The target was a DUF3175 domain-containing protein from Pseudomonadota.

Target sequence: MFSKDDPKEIARSLKRSAEQSKRRKGTPLQSAMSMLTFYVNRAGDNLSASRRKTLEQAKDELRALFDQG

Starting antibody Fv, with each chain numbered sequentially: VH: EVQLVESGGGLVQPGGSLRLSCAASGFTPDVGFTHWVRQAPGKGLEWVASIIAILYIIYYADSVKGRFTISADTSKNTAYLQMNSLRAEDTAVYYCARDDGPGDDPGDENISYWGQGTLVTVSS VL: DIQMTQSPSSLSASVGDRVTITCRASQSIDNYFAWYQQKPGKAPKLLIYSASNLYSGVPSRFSGSRSGTDFTLTISSLQPEDFATYYCQQMLGSNYTFGQGTKVEIK

All structures and binding outcomes described here were computed predictions, and none was tested by experiment.

Step 1 introduced heavy-chain D105S in CDR-H3, where the aspartate had only grazed target S34. The predicted affinity improved over that of the starting design, and the variant became the baseline. Serine lightly touched target S34 and M35, while heavy-chain F33 lost its packing against M35. These contacts hardly explained the gain, although removing a charge beside an uncharged stretch of helix may have helped.

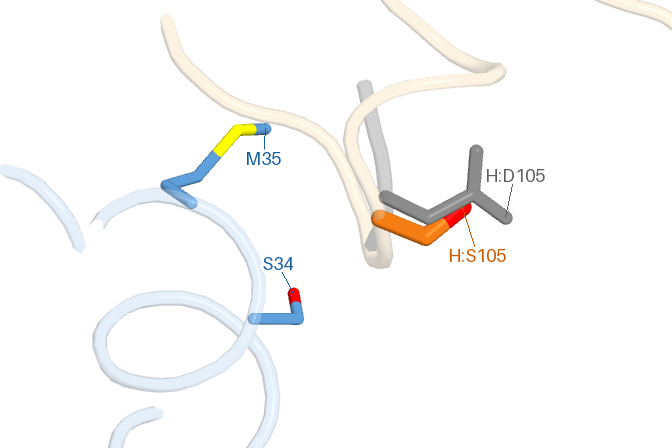
Heavy-chain D105S near target S34 and M35, with the old side chain in gray, the new one in orange and target residues in blue. Throughout, dashed lines are the polar contacts of just the one model drawn; the description keeps to bonds found in a majority of the models.

Step 2 combined heavy-chain P102R + light-chain S94I. The CDR-H3 proline had rested on target S21 and hydrogen-bonded to it through the backbone, and the CDR-L3 serine had lain against target R42. Applied to this binder, the pair was predicted to be neutral for binding, and it was not kept. Arginine preserved the backbone bond and reached target K22, where like charges may have offset the added packing. Isoleucine still met target R42.

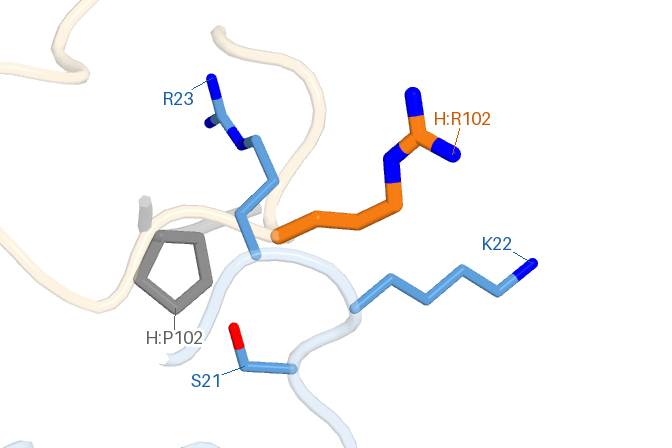
Heavy-chain P102R with target S21, K22 and R23, the old binder superimposed on the new pose.

Step 3 made light-chain S94T, again replacing the serine against target R42. Once mutated, the binder was expected to grip the target about as tightly as the baseline, which stayed in place. Threonine, another small hydroxyl-bearing residue, leaned on the same arginine and apparently added nothing useful.

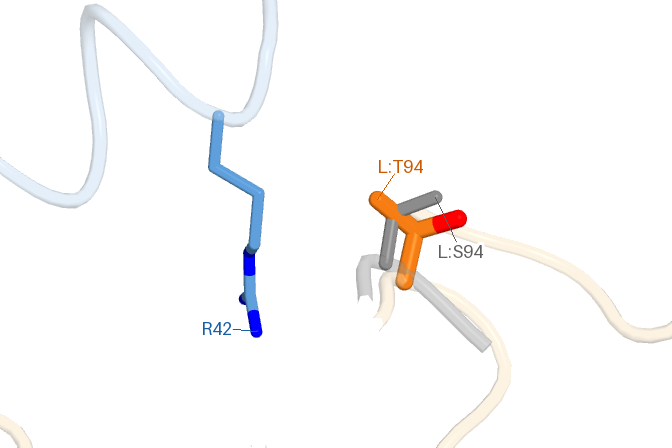
Light-chain S94T beside target R42.

Step 4 tested heavy-chain P102D at the proline resting on target S21. Predicted affinity showed no real departure from the baseline, and proline was retained. Aspartate hydrogen-bonded to target S21 and the backbone of K22 and R23, but heavy-chain G101 and G103 lost their backbone bonds to target R23 and S31. The loop seemed to have traded one set of polar contacts for another.

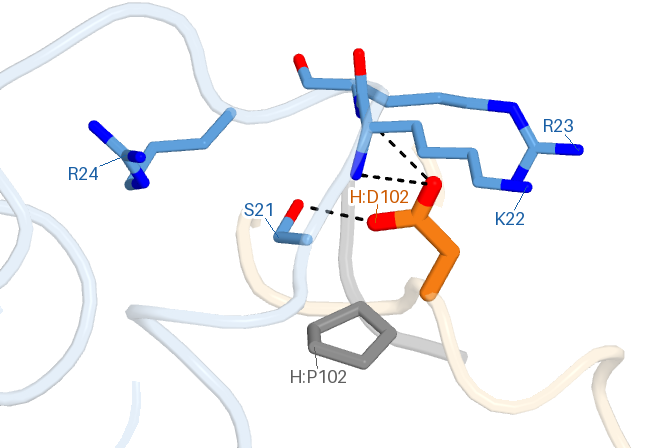
Heavy-chain P102D with target S21 through R24, the old binder superimposed on the new pose.

Step 5 introduced heavy-chain L55D + E109V. The CDR-H2 leucine had nestled among target L14, L36 and L55, with a backbone bond to R51, and the CDR-H3 glutamate had hydrogen-bonded to target Y39. The pair was predicted to be severely detrimental to binding and was discarded. The variant could not be placed reliably on the target. Forcing a carboxylate into a cluster of leucines was the likeliest cause, although neither mutation was tested alone.

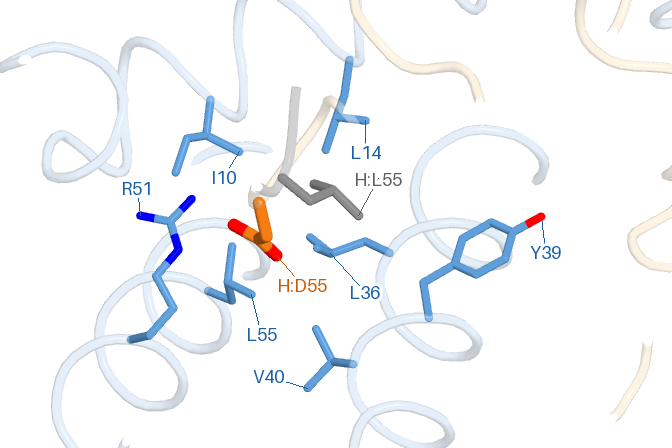
Heavy-chain L55D overlaid on the earlier design's pose, among target residues including L14, L36, R51 and L55.

Step 6 made heavy-chain V31F + G107Q. The CDR-H1 valine had contacted target S17, whereas the CDR-H3 glycine had no consistent partner. With both mutations made, the binder was expected to hold the target more tightly than the baseline did, and both were carried forward. Phenylalanine reached target L14, M35 and Y39 and formed a backbone bond to S17, while glutamine found no lasting contact. Wider hydrophobic packing or a less flexible CDR-H3 could each have contributed.

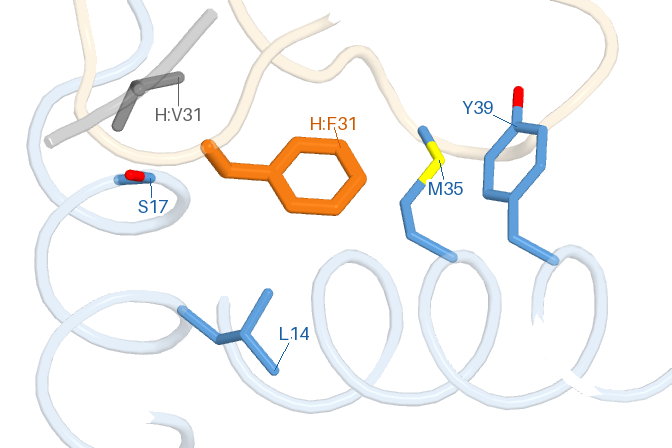
Heavy-chain V31F with target L14, S17, M35 and Y39.

Step 7 was the reversion heavy-chain S105D, at the serine brushing target S34 and M35. Predicted affinity declined from the baseline, so serine stayed. Aspartate made no stable contact, heavy-chain D104 and P106 lost their hold on target S34, and light-chain L92 left target F38. Together with step 1, this suggested that a carboxylate here disturbed how its neighbours sat on the helix.

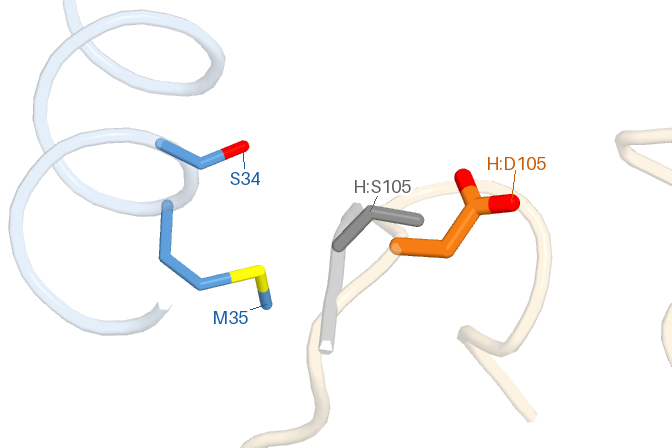
Heavy-chain S105D near target S34 and M35.

Step 8 tested heavy-chain D108Y, at a CDR-H3 residue whose backbone had hydrogen-bonded to target R23. In this binder the mutation was predicted to be detrimental, and it was dropped. Tyrosine kept the bond, so the direct contacts did not explain the decline. The lost negative charge may have complemented the basic target segment from K22 to K25.

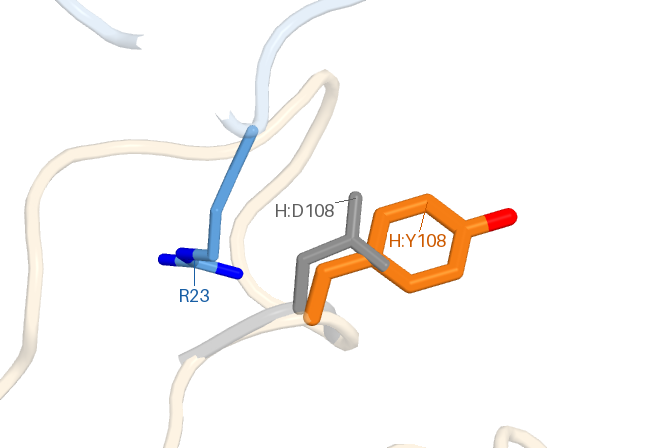
Heavy-chain D108Y beside target R23.

Step 9 combined heavy-chain I57M + G103E. The CDR-H2 isoleucine had packed against target Y39, A43, L47 and L55, and the CDR-H3 glycine had made a backbone bond to target S31. Once both were replaced, the modelled grip was far looser than that of the baseline, and the pair was rejected. Methionine retained only target Y39 and L55. Glutamate formed a salt bridge with target R23, but heavy-chain G101 lost its bond to that residue. Poorer packing, a distorted loop or both probably outweighed the new charge pair.

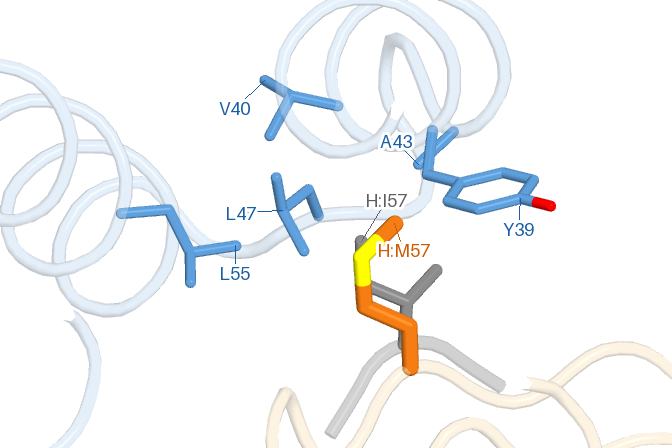
Heavy-chain I57M with target Y39, V40, A43, L47 and L55.

Step 10 repeated light-chain S94T on the current baseline, whose serine still lay against target R42. Computed affinity was essentially unchanged, and the mutation was not adopted. Threonine reproduced the contact, again suggesting that its extra methyl group mattered little.

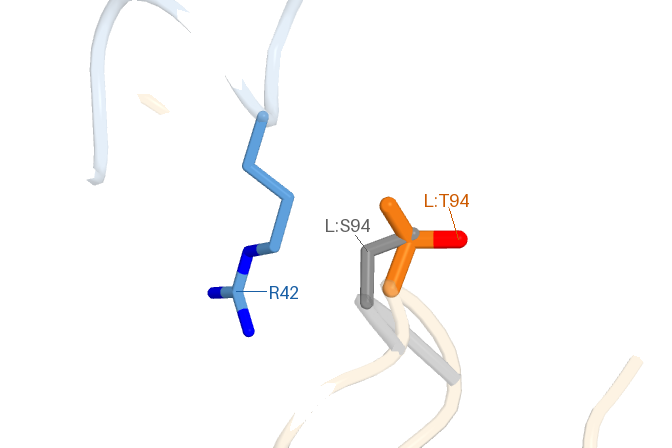
Light-chain S94T and target R42.

Step 11 introduced heavy-chain Y56G + N110A. The CDR-H2 tyrosine had only skimmed target R51, as the CDR-H3 asparagine had target R23. The pair was predicted to harm binding and was set aside. Glycine lightly touched target S3 and R51, and alanine had no regular partner. Heavy-chain I57 lost target L55, and heavy-chain E109 lost its bond to target Y39. A flexible glycine between heavy-chain L55 and I57 may have loosened their loop, though alanine could have shared the blame.

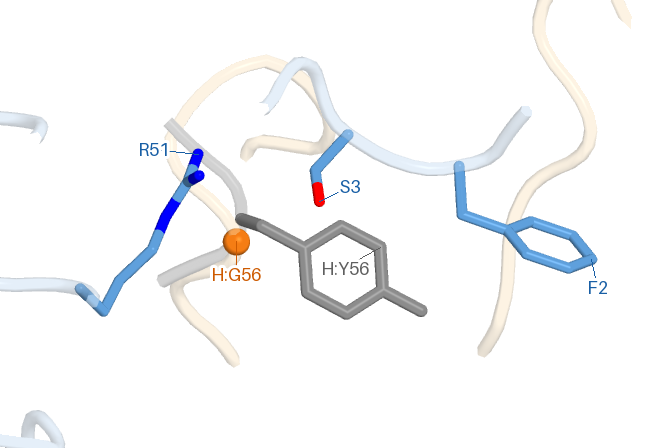
Heavy-chain Y56G with target F2, S3 and R51.

Step 12 made heavy-chain Y59T + N110E, replacing a CDR-H2 tyrosine that rested on target A43 and the asparagine at the edge of target R23. So altered, the binder was expected to hold on about as firmly as the baseline, which was retained. Threonine fell out of steady contact, while glutamate formed a salt bridge with target R23. Heavy-chain D30 also lost its salt bridge to target R16, so gains and losses may have cancelled.

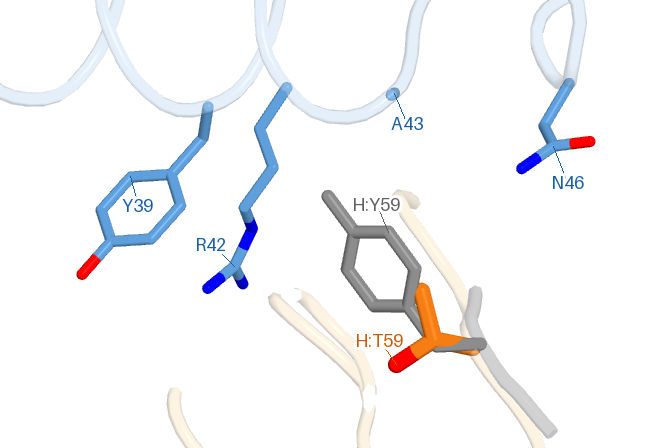
Heavy-chain Y59T with target Y39, R42, A43 and N46.

Step 13 tested heavy-chain F31D. The phenylalanine had packed against target L14, M35 and Y39, with a backbone bond to S17. Predicted affinity did not depart appreciably from the baseline, and phenylalanine remained. Aspartate made only a hydrogen bond to target S17. Either that bond compensated for the ring or the ring contributed little, which cautioned against crediting step 6 to V31F alone.

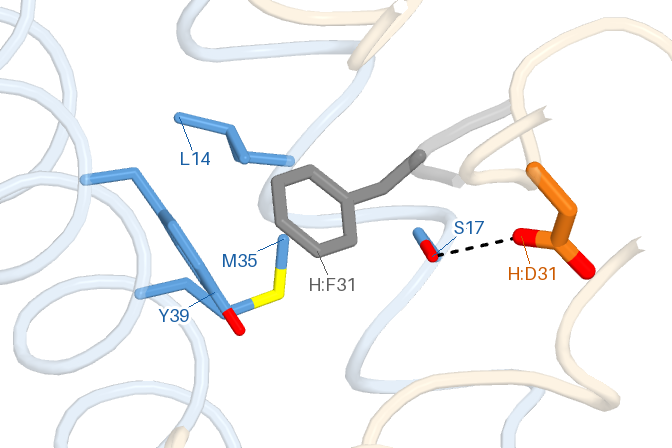
Heavy-chain F31D with target L14, S17, M35 and Y39.

Step 14 introduced heavy-chain I52H in CDR-H2, where isoleucine had lain against target Y39. Applied to this binder, the mutation was predicted to be beneficial, and it entered the baseline. Histidine met the same tyrosine, which now also contacted heavy-chain L55, although some contacts elsewhere lapsed. A compact, polar ring may have fitted against the tyrosine better than a branched aliphatic side chain.

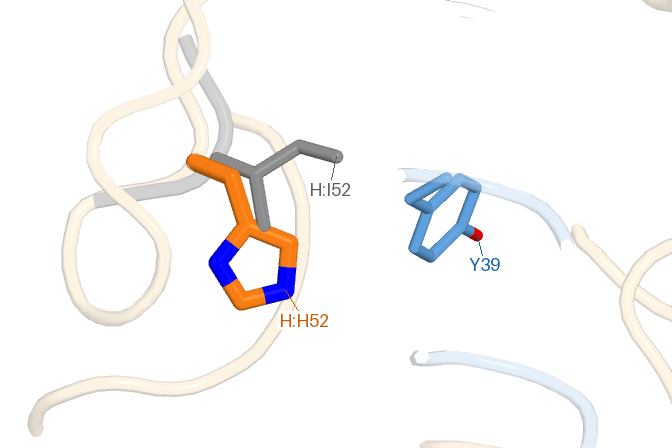
Heavy-chain I52H beside target Y39.

Step 15 combined heavy-chain H52F + light-chain L92N. The histidine had touched target Y39, and the CDR-L3 leucine had packed against target F38 while its backbone bonded to R42. With these mutations made, the predicted grip was looser than that of the baseline, and neither was kept. Phenylalanine still met target Y39, but asparagine only brushed F38 and R42. Losing the leucine's contacts was a plausible cause, although the larger, nonpolar ring at heavy-chain position 52 may also have cost something.

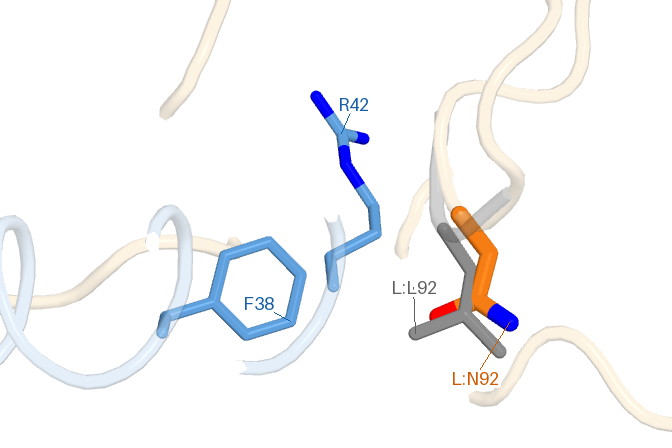
Light-chain L92N with target F38 and R42.

Step 16 made heavy-chain N110Q + light-chain M91Q. The asparagine had grazed target R23, and the CDR-L3 methionine had offered a backbone bond to target R42. Modelled affinity stayed about level with the baseline, which was left unchanged. Heavy-chain Q110 settled against target R23 without evident benefit. Light-chain Q91 kept the bond, presumably because it did not depend on the side chain.

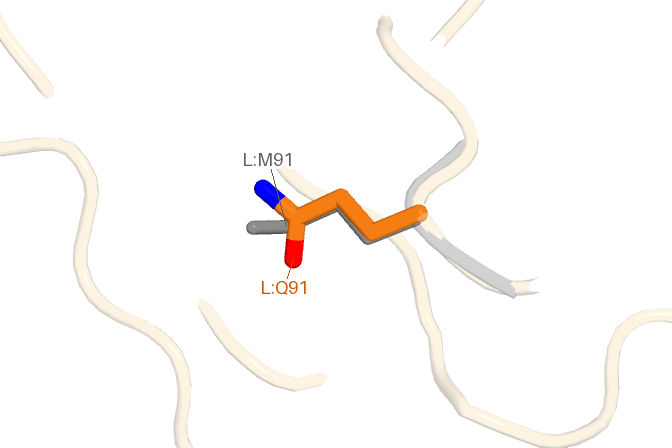
Close-up of light-chain M91Q, with no target residue near enough to be drawn.

Step 17 tested heavy-chain F33L in CDR-H1, at another residue lying against target Y39. The mutation was predicted to be detrimental to binding and was rejected. Leucine still reached the tyrosine, but heavy-chain I54 and D104 lost backbone bonds to target R51 and S34, respectively. The broad, flat ring may have helped seat the adjacent loops.

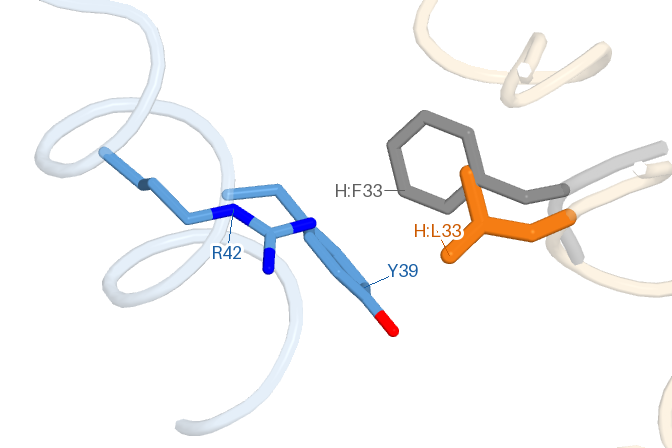
Heavy-chain F33L with target Y39 and R42.

Step 18 introduced heavy-chain G103D at the glycine whose backbone bonded to target S31. Once it was made, the binder was expected to grip more loosely than the baseline, so glycine stayed. Aspartate kept that bond and added others to target S21 and the backbone of R23 and R24. However, heavy-chain P102, I54 and I57 lost contacts with target S17, R51 and A43, respectively. As may have happened in step 9, an acidic side chain here appeared to gain local partners at the expense of the wider fit.

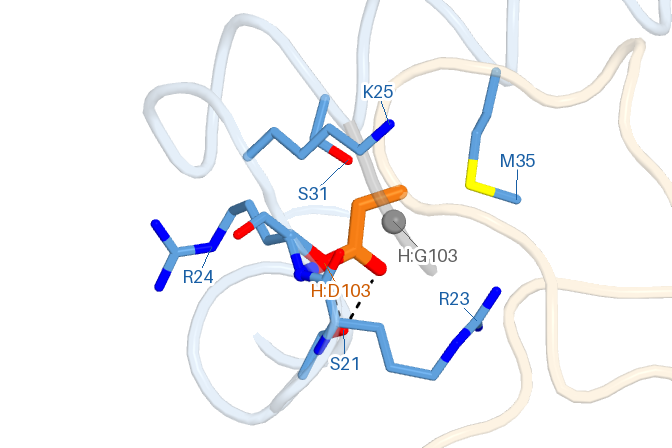
Heavy-chain G103D with target residues including S21, R23, R24 and S31.

The best design was the baseline established in step 14. It carried heavy-chain V31F + I52H + D105S + G107Q with an unchanged light chain, and it was predicted to bind far better than the starting design, through a confidently modelled interface.

Final design: VH: EVQLVESGGGLVQPGGSLRLSCAASGFTPDFGFTHWVRQAPGKGLEWVASIHAILYIIYYADSVKGRFTISADTSKNTAYLQMNSLRAEDTAVYYCARDDGPGDSPQDENISYWGQGTLVTVSS VL: DIQMTQSPSSLSASVGDRVTITCRASQSIDNYFAWYQQKPGKAPKLLIYSASNLYSGVPSRFSGSRSGTDFTLTISSLQPEDFATYYCQQMLGSNYTFGQGTKVEIK

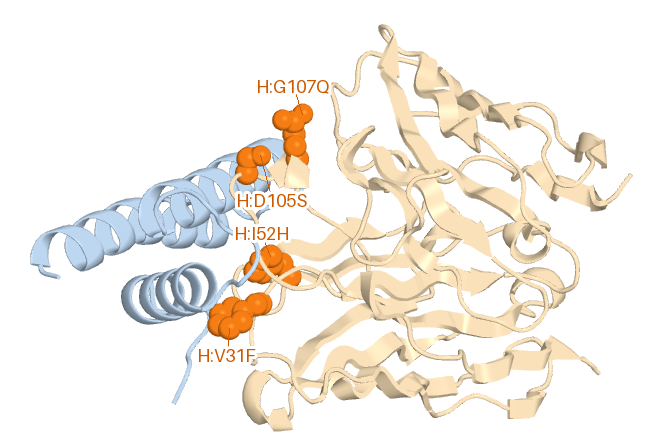
The whole final complex, with the target in pale blue, the binder in pale orange and side chains that differ from the start as orange spheres.

Overall, the predictions favored a binder that covered the target's hydrophobic helical surface and met its basic loop with polar groups. Heavy-chain I54, L55 and I57 supplied aliphatic side chains to a patch that included target I10, L14, L36 and L55. Against target Y39, the preferred residues were phenylalanine at heavy-chain position 33 and histidine at 52. Target F38 was covered by light-chain Y32 and L92 and heavy-chain P106, while target R42 was held by the backbone of light-chain residues 91 to 93, light-chain Y96 and heavy-chain Y59. Along the basic loop and the adjoining helix, the favored CDR-H3 had aspartates at heavy-chain positions 100, 104 and 108, of which only the last was varied, with glycine at 103 and serine at 105.

The predictions disfavored acidic residues at heavy-chain positions 103 and 105, leucine at 33 and tyrosine at 108. Evidence from paired mutations also argued, less firmly, against aspartate at heavy-chain position 55, glycine at 56, methionine at 57 and asparagine at light-chain position 92. Heavy-chain positions 31 and 102 and light-chain position 94 tolerated quite different side chains. Extra hydrogen bonds or salt bridges to the basic loop brought no predicted gain when established contacts were lost along with them.